# Substitutions in a minibinder against a Clostridium phage protein

The binder covered a surface of a Clostridium phage protein made up of one face of a helix, the loop after it and the neighboring β-strands. The target sequence, which may represent a single domain, was: MIDKDSKFQPSKEEAYKEAKSYWDGLTESREKTLETISASISASVKSSIFSVTHVIKKCDSEYVKQKLEDVGYEVSFGAKDDDTEFIIVSFEK

The starting minibinder, 93 residues long, was: MITAEDLVDLVEAAAAKNLPPADVLEEIKEALKKSGSDNPRAEKLVANMADEAKKNPGDPDLFANGIFNIIMQASGGLSDEGKAKLLKLFRRF

Here is the predicted structure of the unmutated complex.
Amino acid sequence: MIDKDSKFQPSKEEAYKEAKSYWDGLTESREKTLETISASISASVKSSIFSVTHVIKKCDSEYVKQKLEDVGYEVSFGAKDDDTEFIIVSFEK
Amino acid sequence: MITAEDLVDLVEAAAAKNLPPADVLEEIKEALKKSGSDNPRAEKLVANMADEAKKNPGDPDLFANGIFNIIMQASGGLSDEGKAKLLKLFRRF
Repeated sequence: MIDKDSKFQPSKEEAYKEAKSYWDGLTESREKTLETISASISASVKSSIFSVTHVIKKCDSEYVKQKLEDVGYEVSFGAKDDDTEFIIVSFEK
Repeated sequence: MITAEDLVDLVEAAAAKNLPPADVLEEIKEALKKSGSDNPRAEKLVANMADEAKKNPGDPDLFANGIFNIIMQASGGLSDEGKAKLLKLFRRF
């Protein structure tokens, strides 16, 4: 059994598997957030509304911002607390 | 004319009754019609968010952020107090 208490891992394969599981968990959170925003954008476009505002985790903010800007959305941030912030996605032009 | 606070109060009452997301959206739709306000974008957004919620029944963040965006469209914006109130309500879902 792999112990998370900083004990040395006996093989590279076990260390890699543990690191990969951690990164895959972060990737799932980020992708879920993008899916939710995409659904909101779809509903807004069908309603002739050209922006959405979402509450997202701060740990996802830079990834989500970069992905949305890569496809041409304008992204800014609004009010925030310790763990979350508003992301504002505009697509008027 | 319906205010952002009227809609927030409606959502609070719905949360106290444990109404499912689709029923909450339907109550918002009826409240917008009863107010006599001609806000076709908000009415379309309610319908389109209800459709998205049916496609993604396990996504409580879509429902919460959908209601937030509907209130923004119907009222022209929320105060910081209104945003904070909605965030607290949505953490209960």

All structures and binding changes described here came from computation, and none was checked by experiment.

In the starting model, binder helix 3 lay along the target helix and reached loop residue I49. Helix 4 spanned the target helix and the strand from V52 to V55, while helix 5 met the target around D81 and F86. Each design was built on, and compared with, the baseline, meaning the best sequence up to that point.

## 1. N69L/Q73L

N69L/Q73L was predicted to weaken binding severely. In binder helix 4, N69 had rested against target V52 and hydrogen-bonded to the backbone of T53, while Q73 lay against I49. The double leucine design could not be placed reliably and was dropped. Leucine cannot satisfy a strand's exposed backbone groups as an amide can, a plausible cost, although this design could not separate the two substitutions.

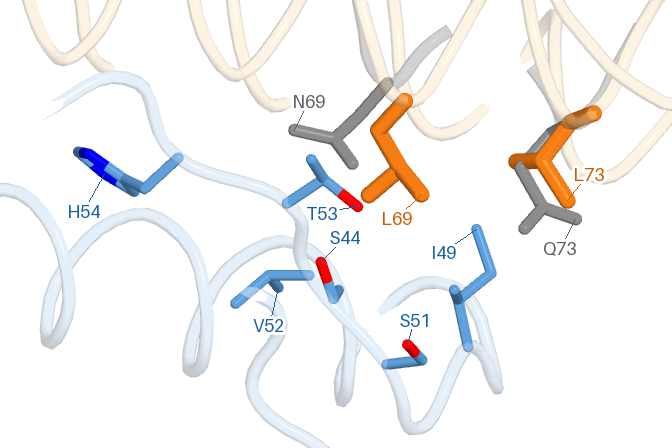
N69L/Q73L near target I49, V52 and T53, with old side chains in gray, new ones in orange and target residues in blue. Throughout, dashed lines are the polar contacts of just the one model drawn; a bond that most other predictions lack is treated as absent in the text.

## 2. R41L

R41L was predicted to destabilize the complex. Binder R41, in helix 3, had leaned on target I49, and with leucine the model found no dependable arrangement. Leucine might seem a natural partner for isoleucine, but this site may need a polar group facing the solvent or the loop backbone. The baseline kept arginine.

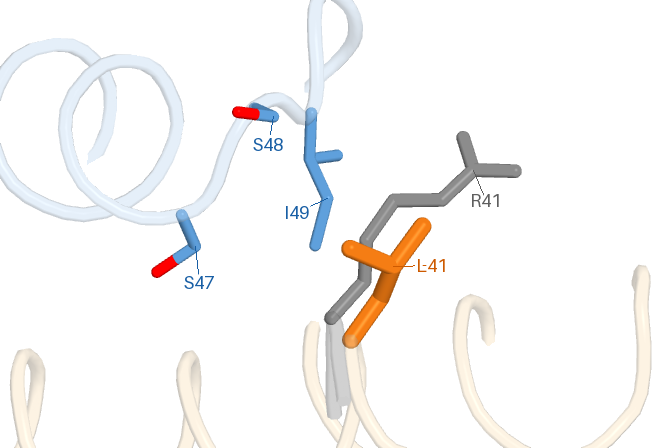
R41L beside target S47, S48 and I49.

## 3. Q73L

On its own, Q73L was predicted to be damaging. Glutamine had touched target I49, whereas the leucine design had no trustworthy placement and was discarded. Again, a hydrophobic neighbor did not make leucine suitable. The loss was smaller than in design 1, suggesting that N69L had added harm there.

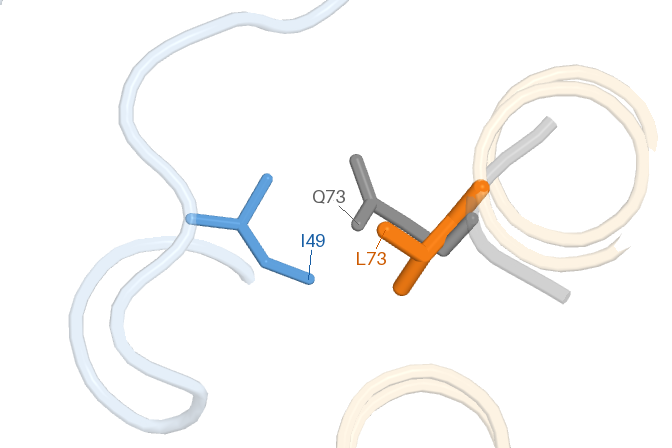
Q73L next to target I49.

## 4. K55Q

K55Q was predicted to weaken binding greatly. Binder K55, in helix 3, sat near target K46, so removing its charge might have relieved repulsion. Instead the binding geometry became uncertain, a result the contacts did not explain. Lysine stayed.

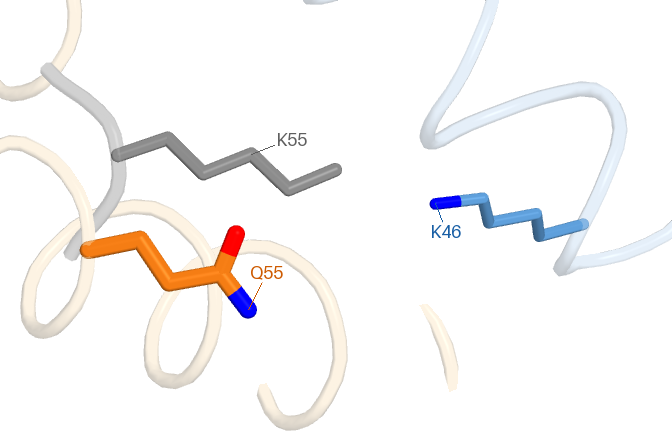
K55Q near target K46.

## 5. M49Q

M49Q was predicted to strengthen binding and became the baseline. Methionine in binder helix 3 had touched target A43. Glutamine kept that contact, settled against S40 and hydrogen-bonded to it. An amide of similar length probably suited this serine-rich helix face better than a thioether. Elsewhere, binder L45 gained packing and N69 a hydrogen bond with target S44, and binder F68 reached V55.

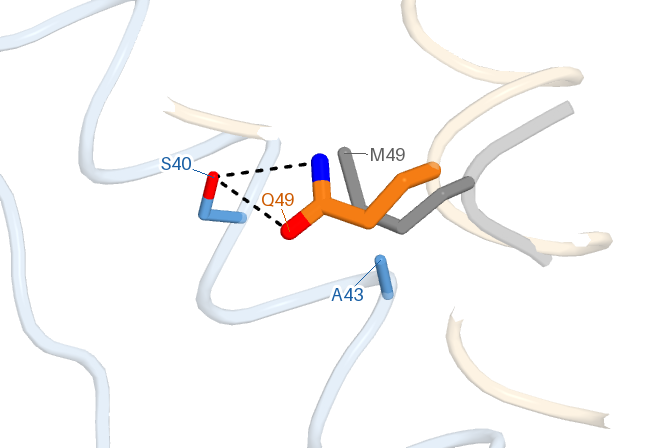
M49Q with target S40 and A43.

## 6. E52L

E52L was predicted to be highly damaging. Binder E52, in helix 3, had lain over target A39 and formed a salt bridge with K46. The leucine design gave no credible complex and was rejected. Leucine could in principle cover an alanine, but it offers lysine no countercharge, which was the likely problem.

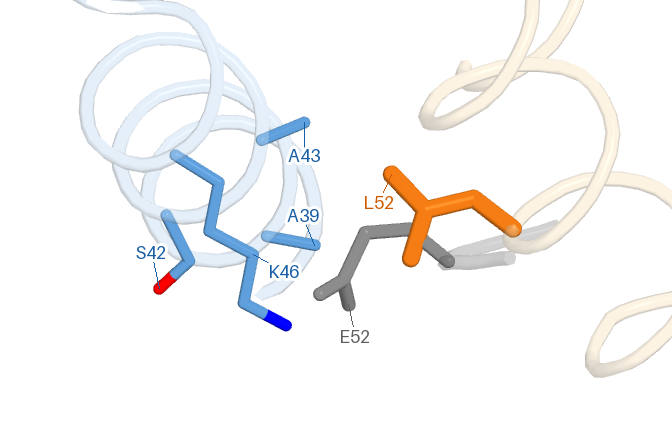
E52L among target A39, S42, A43 and K46.

## 7. L45T/N69M

A large destabilization was predicted for L45T/N69M. Binder L45, in helix 3, had nestled among target A43, S44, S47 and I49, while N69 hydrogen-bonded to S44 and the T53 backbone. With both replaced, the binder's position was unresolved. Threonine offers less packing surface and methionine lacks the amide, so either could have been responsible. Neither was kept.

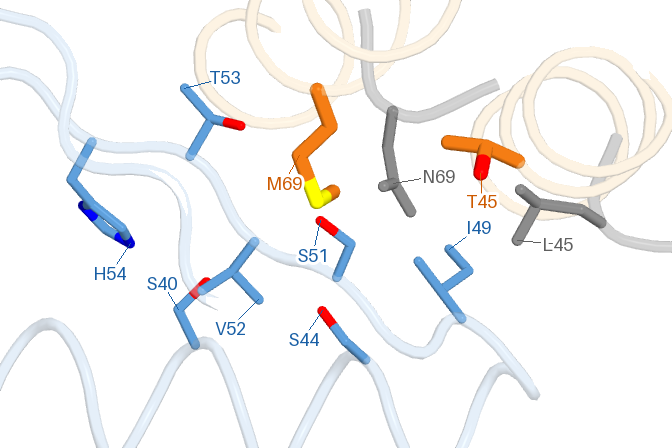
L45T/N69M near target S44, I49, V52 and T53.

## 8. D61E/S75P

D61E/S75P was predicted to be advantageous, and both substitutions entered the baseline. Binder D61, in helix 4, had grazed target T36, and the longer glutamate also brushed K32 and T33. Loop position 75 made no lasting target contact as serine or proline, while binder L87 gained contact with T84. Bringing an acid toward K32 or stiffening the loop could each have helped, but they were not tested separately.

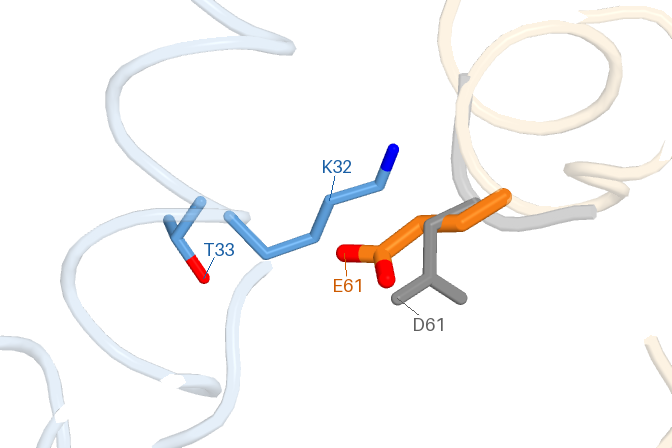
D61E near target K32 and T33.

## 9. R91K

R91K was predicted to stabilize the complex and was carried forward. In the baseline, this helix 5 arginine formed salt bridges with target D81 and D83. Lysine preserved them and also lay against T84. Its slimmer end may have fitted this acidic loop more closely while supplying the same charge.

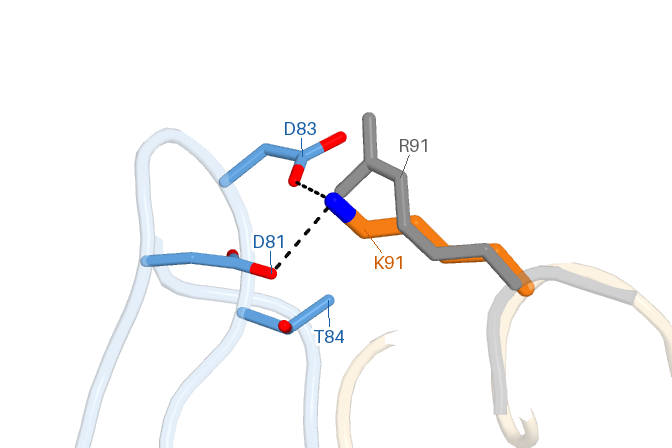
R91K with target D81, D83 and T84.

## 10. K44R/P57D

K44R/P57D was predicted to weaken binding, so the baseline stood. At position 44 in binder helix 3, arginine reproduced lysine's packing and backbone hydrogen bond with target S47. Loop position 57 had no persistent target contact before or after. Elsewhere, binder N65 gained contact with T36, but N65 lost its hydrogen bond to the V55 backbone, F68 left V55, and D59 stopped packing against K32. Removing proline may have loosened the loop leading into helix 4, though the pair left the cause open.

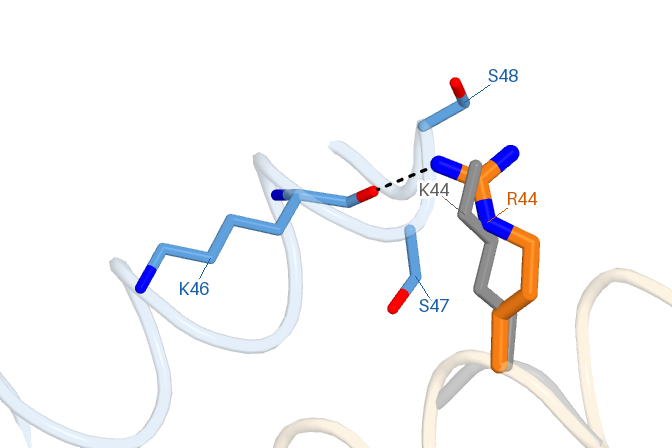
K44R beside target K46, S47 and S48.

## 11. R41S

R41S was predicted to be tolerated, with no clear gain, and was not adopted. By now binder R41 only skimmed target S47, S48 and I49. Serine hydrogen-bonded to the S47 backbone and touched I49, while binder D59 lost its packing on K32. Alongside R41L on an earlier baseline, this suggested that polarity mattered more here than length or charge.

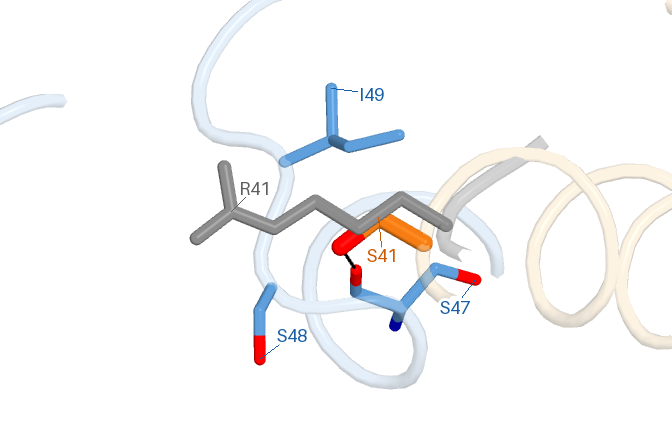
R41S beside target S47, S48 and I49.

## 12. N48Q

N48Q was predicted to destabilize the complex sharply and was set aside. Binder N48, in helix 3, had fitted against target A43 and K46 and hydrogen-bonded to S47. With glutamine, no reliable binding mode emerged. Because the amide was retained, the extra methylene probably misplaced it or crowded a tight site.

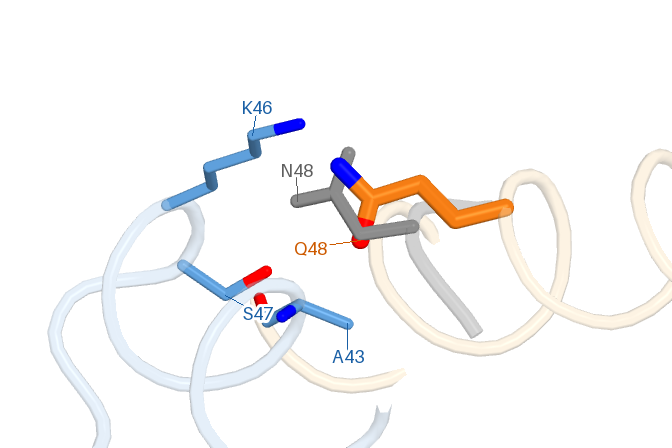
N48Q with target A43, K46 and S47.

## 13. F68V

F68V was predicted to strengthen binding and gave a new baseline. In binder helix 4, phenylalanine had been resting on target V55, whereas valine met H54, V55 and F86. The smaller hydrophobic side chain may have let the helix sit more snugly on the strands. The gain came despite lost packing of binder D59 on K32 and M72 on F86, and a lost hydrogen bond from Q73 to S51.

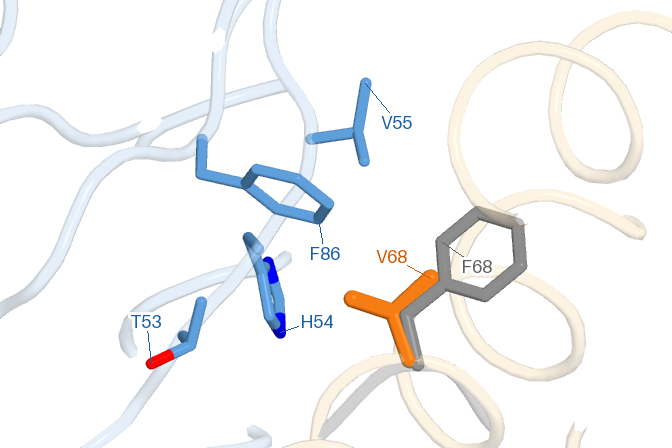
F68V against target T53, H54, V55 and F86.

## 14. F90Y

F90Y was predicted to leave binding essentially unchanged. Both rings lay against target V55 from binder helix 5, and the added hydroxyl found no target partner, which probably explained the tie. Phenylalanine was retained.

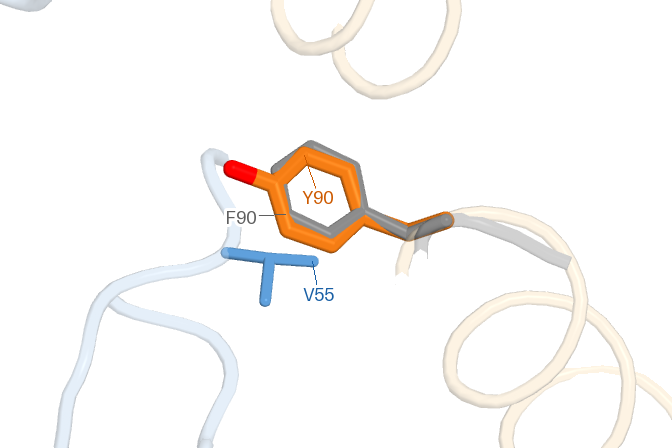
F90Y against target V55.

## 15. K44R

K44R alone was predicted to be neutral and was not kept. Arginine again matched lysine's packing and backbone hydrogen bond with target S47. This pointed to P57D as the likelier source of harm in design 10, although the baseline had since changed.

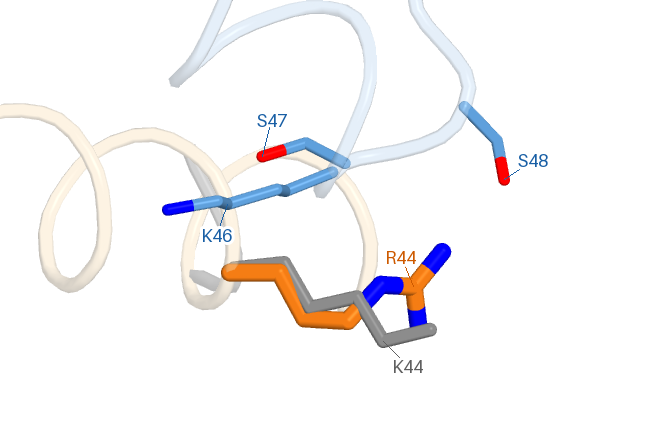
K44R near target K46, S47 and S48.

## 16. K85R

No appreciable change in binding was predicted for K85R. Neither side chain at this helix 5 position engaged the target steadily, so a swap that preserved charge had little to offer. Binder K44 lost its backbone hydrogen bond with S47, at no evident cost. The baseline was unchanged.

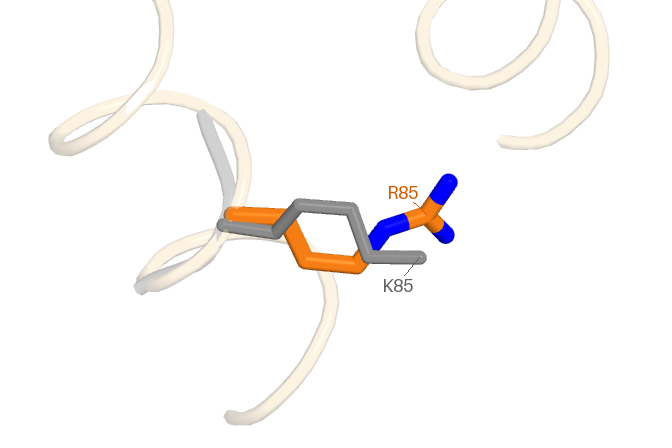
K85R, with no target residue close enough to be drawn.

## 17. N56R

N56R was predicted to be tolerated without benefit and was left out. The binder's loop asparagine had no stable target contact, and arginine only glanced off E35 and A39, forming no salt bridge. Binder K55 also came near the like-charged target K46.

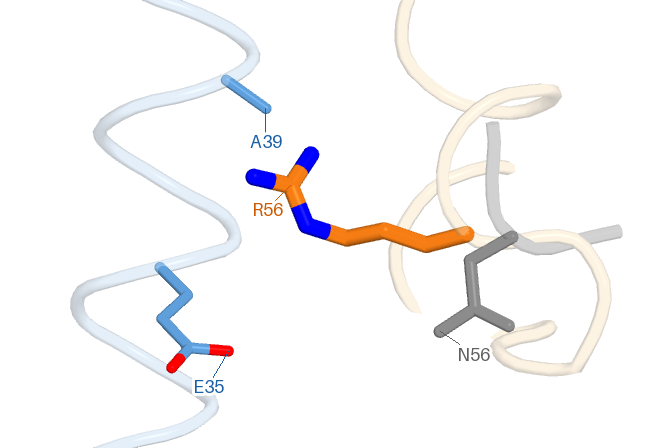
N56R near target E35 and A39.

## The resulting binder

The best sequence was design 13, carrying M49Q/D61E/F68V/S75P/R91K: MITAEDLVDLVEAAAAKNLPPADVLEEIKEALKKSGSDNPRAEKLVANQADEAKKNPGDPELFANGIVNIIMQAPGGLSDEGKAKLLKLFKRF

It was predicted to bind far more strongly than the starting design, and its interface was modelled with confidence.

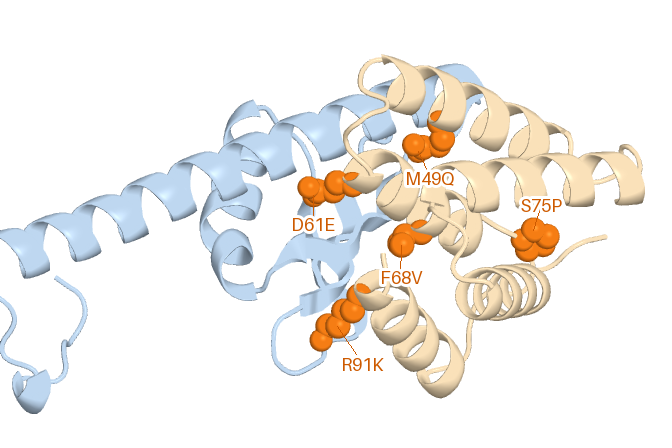
The final complex, with the target in pale blue, the binder in pale orange and side chains that differ from the start as orange spheres.

## What the target wants from a binder

Along the target helix, the predictions favored well-placed polar groups: binder Q49 for S40, the short N48 for S47, and an acidic E52 for K46. Binder L45 supplied packing at the helix end, and N69 linked target S44 to the T53 backbone. Both appeared worth keeping, though neither was changed alone.

Over the strands, the models favored hydrophobic cover of target V55 and F86, with a compact valine at binder position 68, supported by L87 and an aromatic ring at 90. At the edges they favored complementary charges, with binder K91 facing D81 and D83, and binder D59 and E61 facing K32.

The predictions argued against leucine at binder positions 41, 52 and 73, lengthening N48, replacing K55 with glutamine and, less certainly, exchanging P57 for aspartate. Positions 44, 56 and 85 accepted arginine without predicted gain.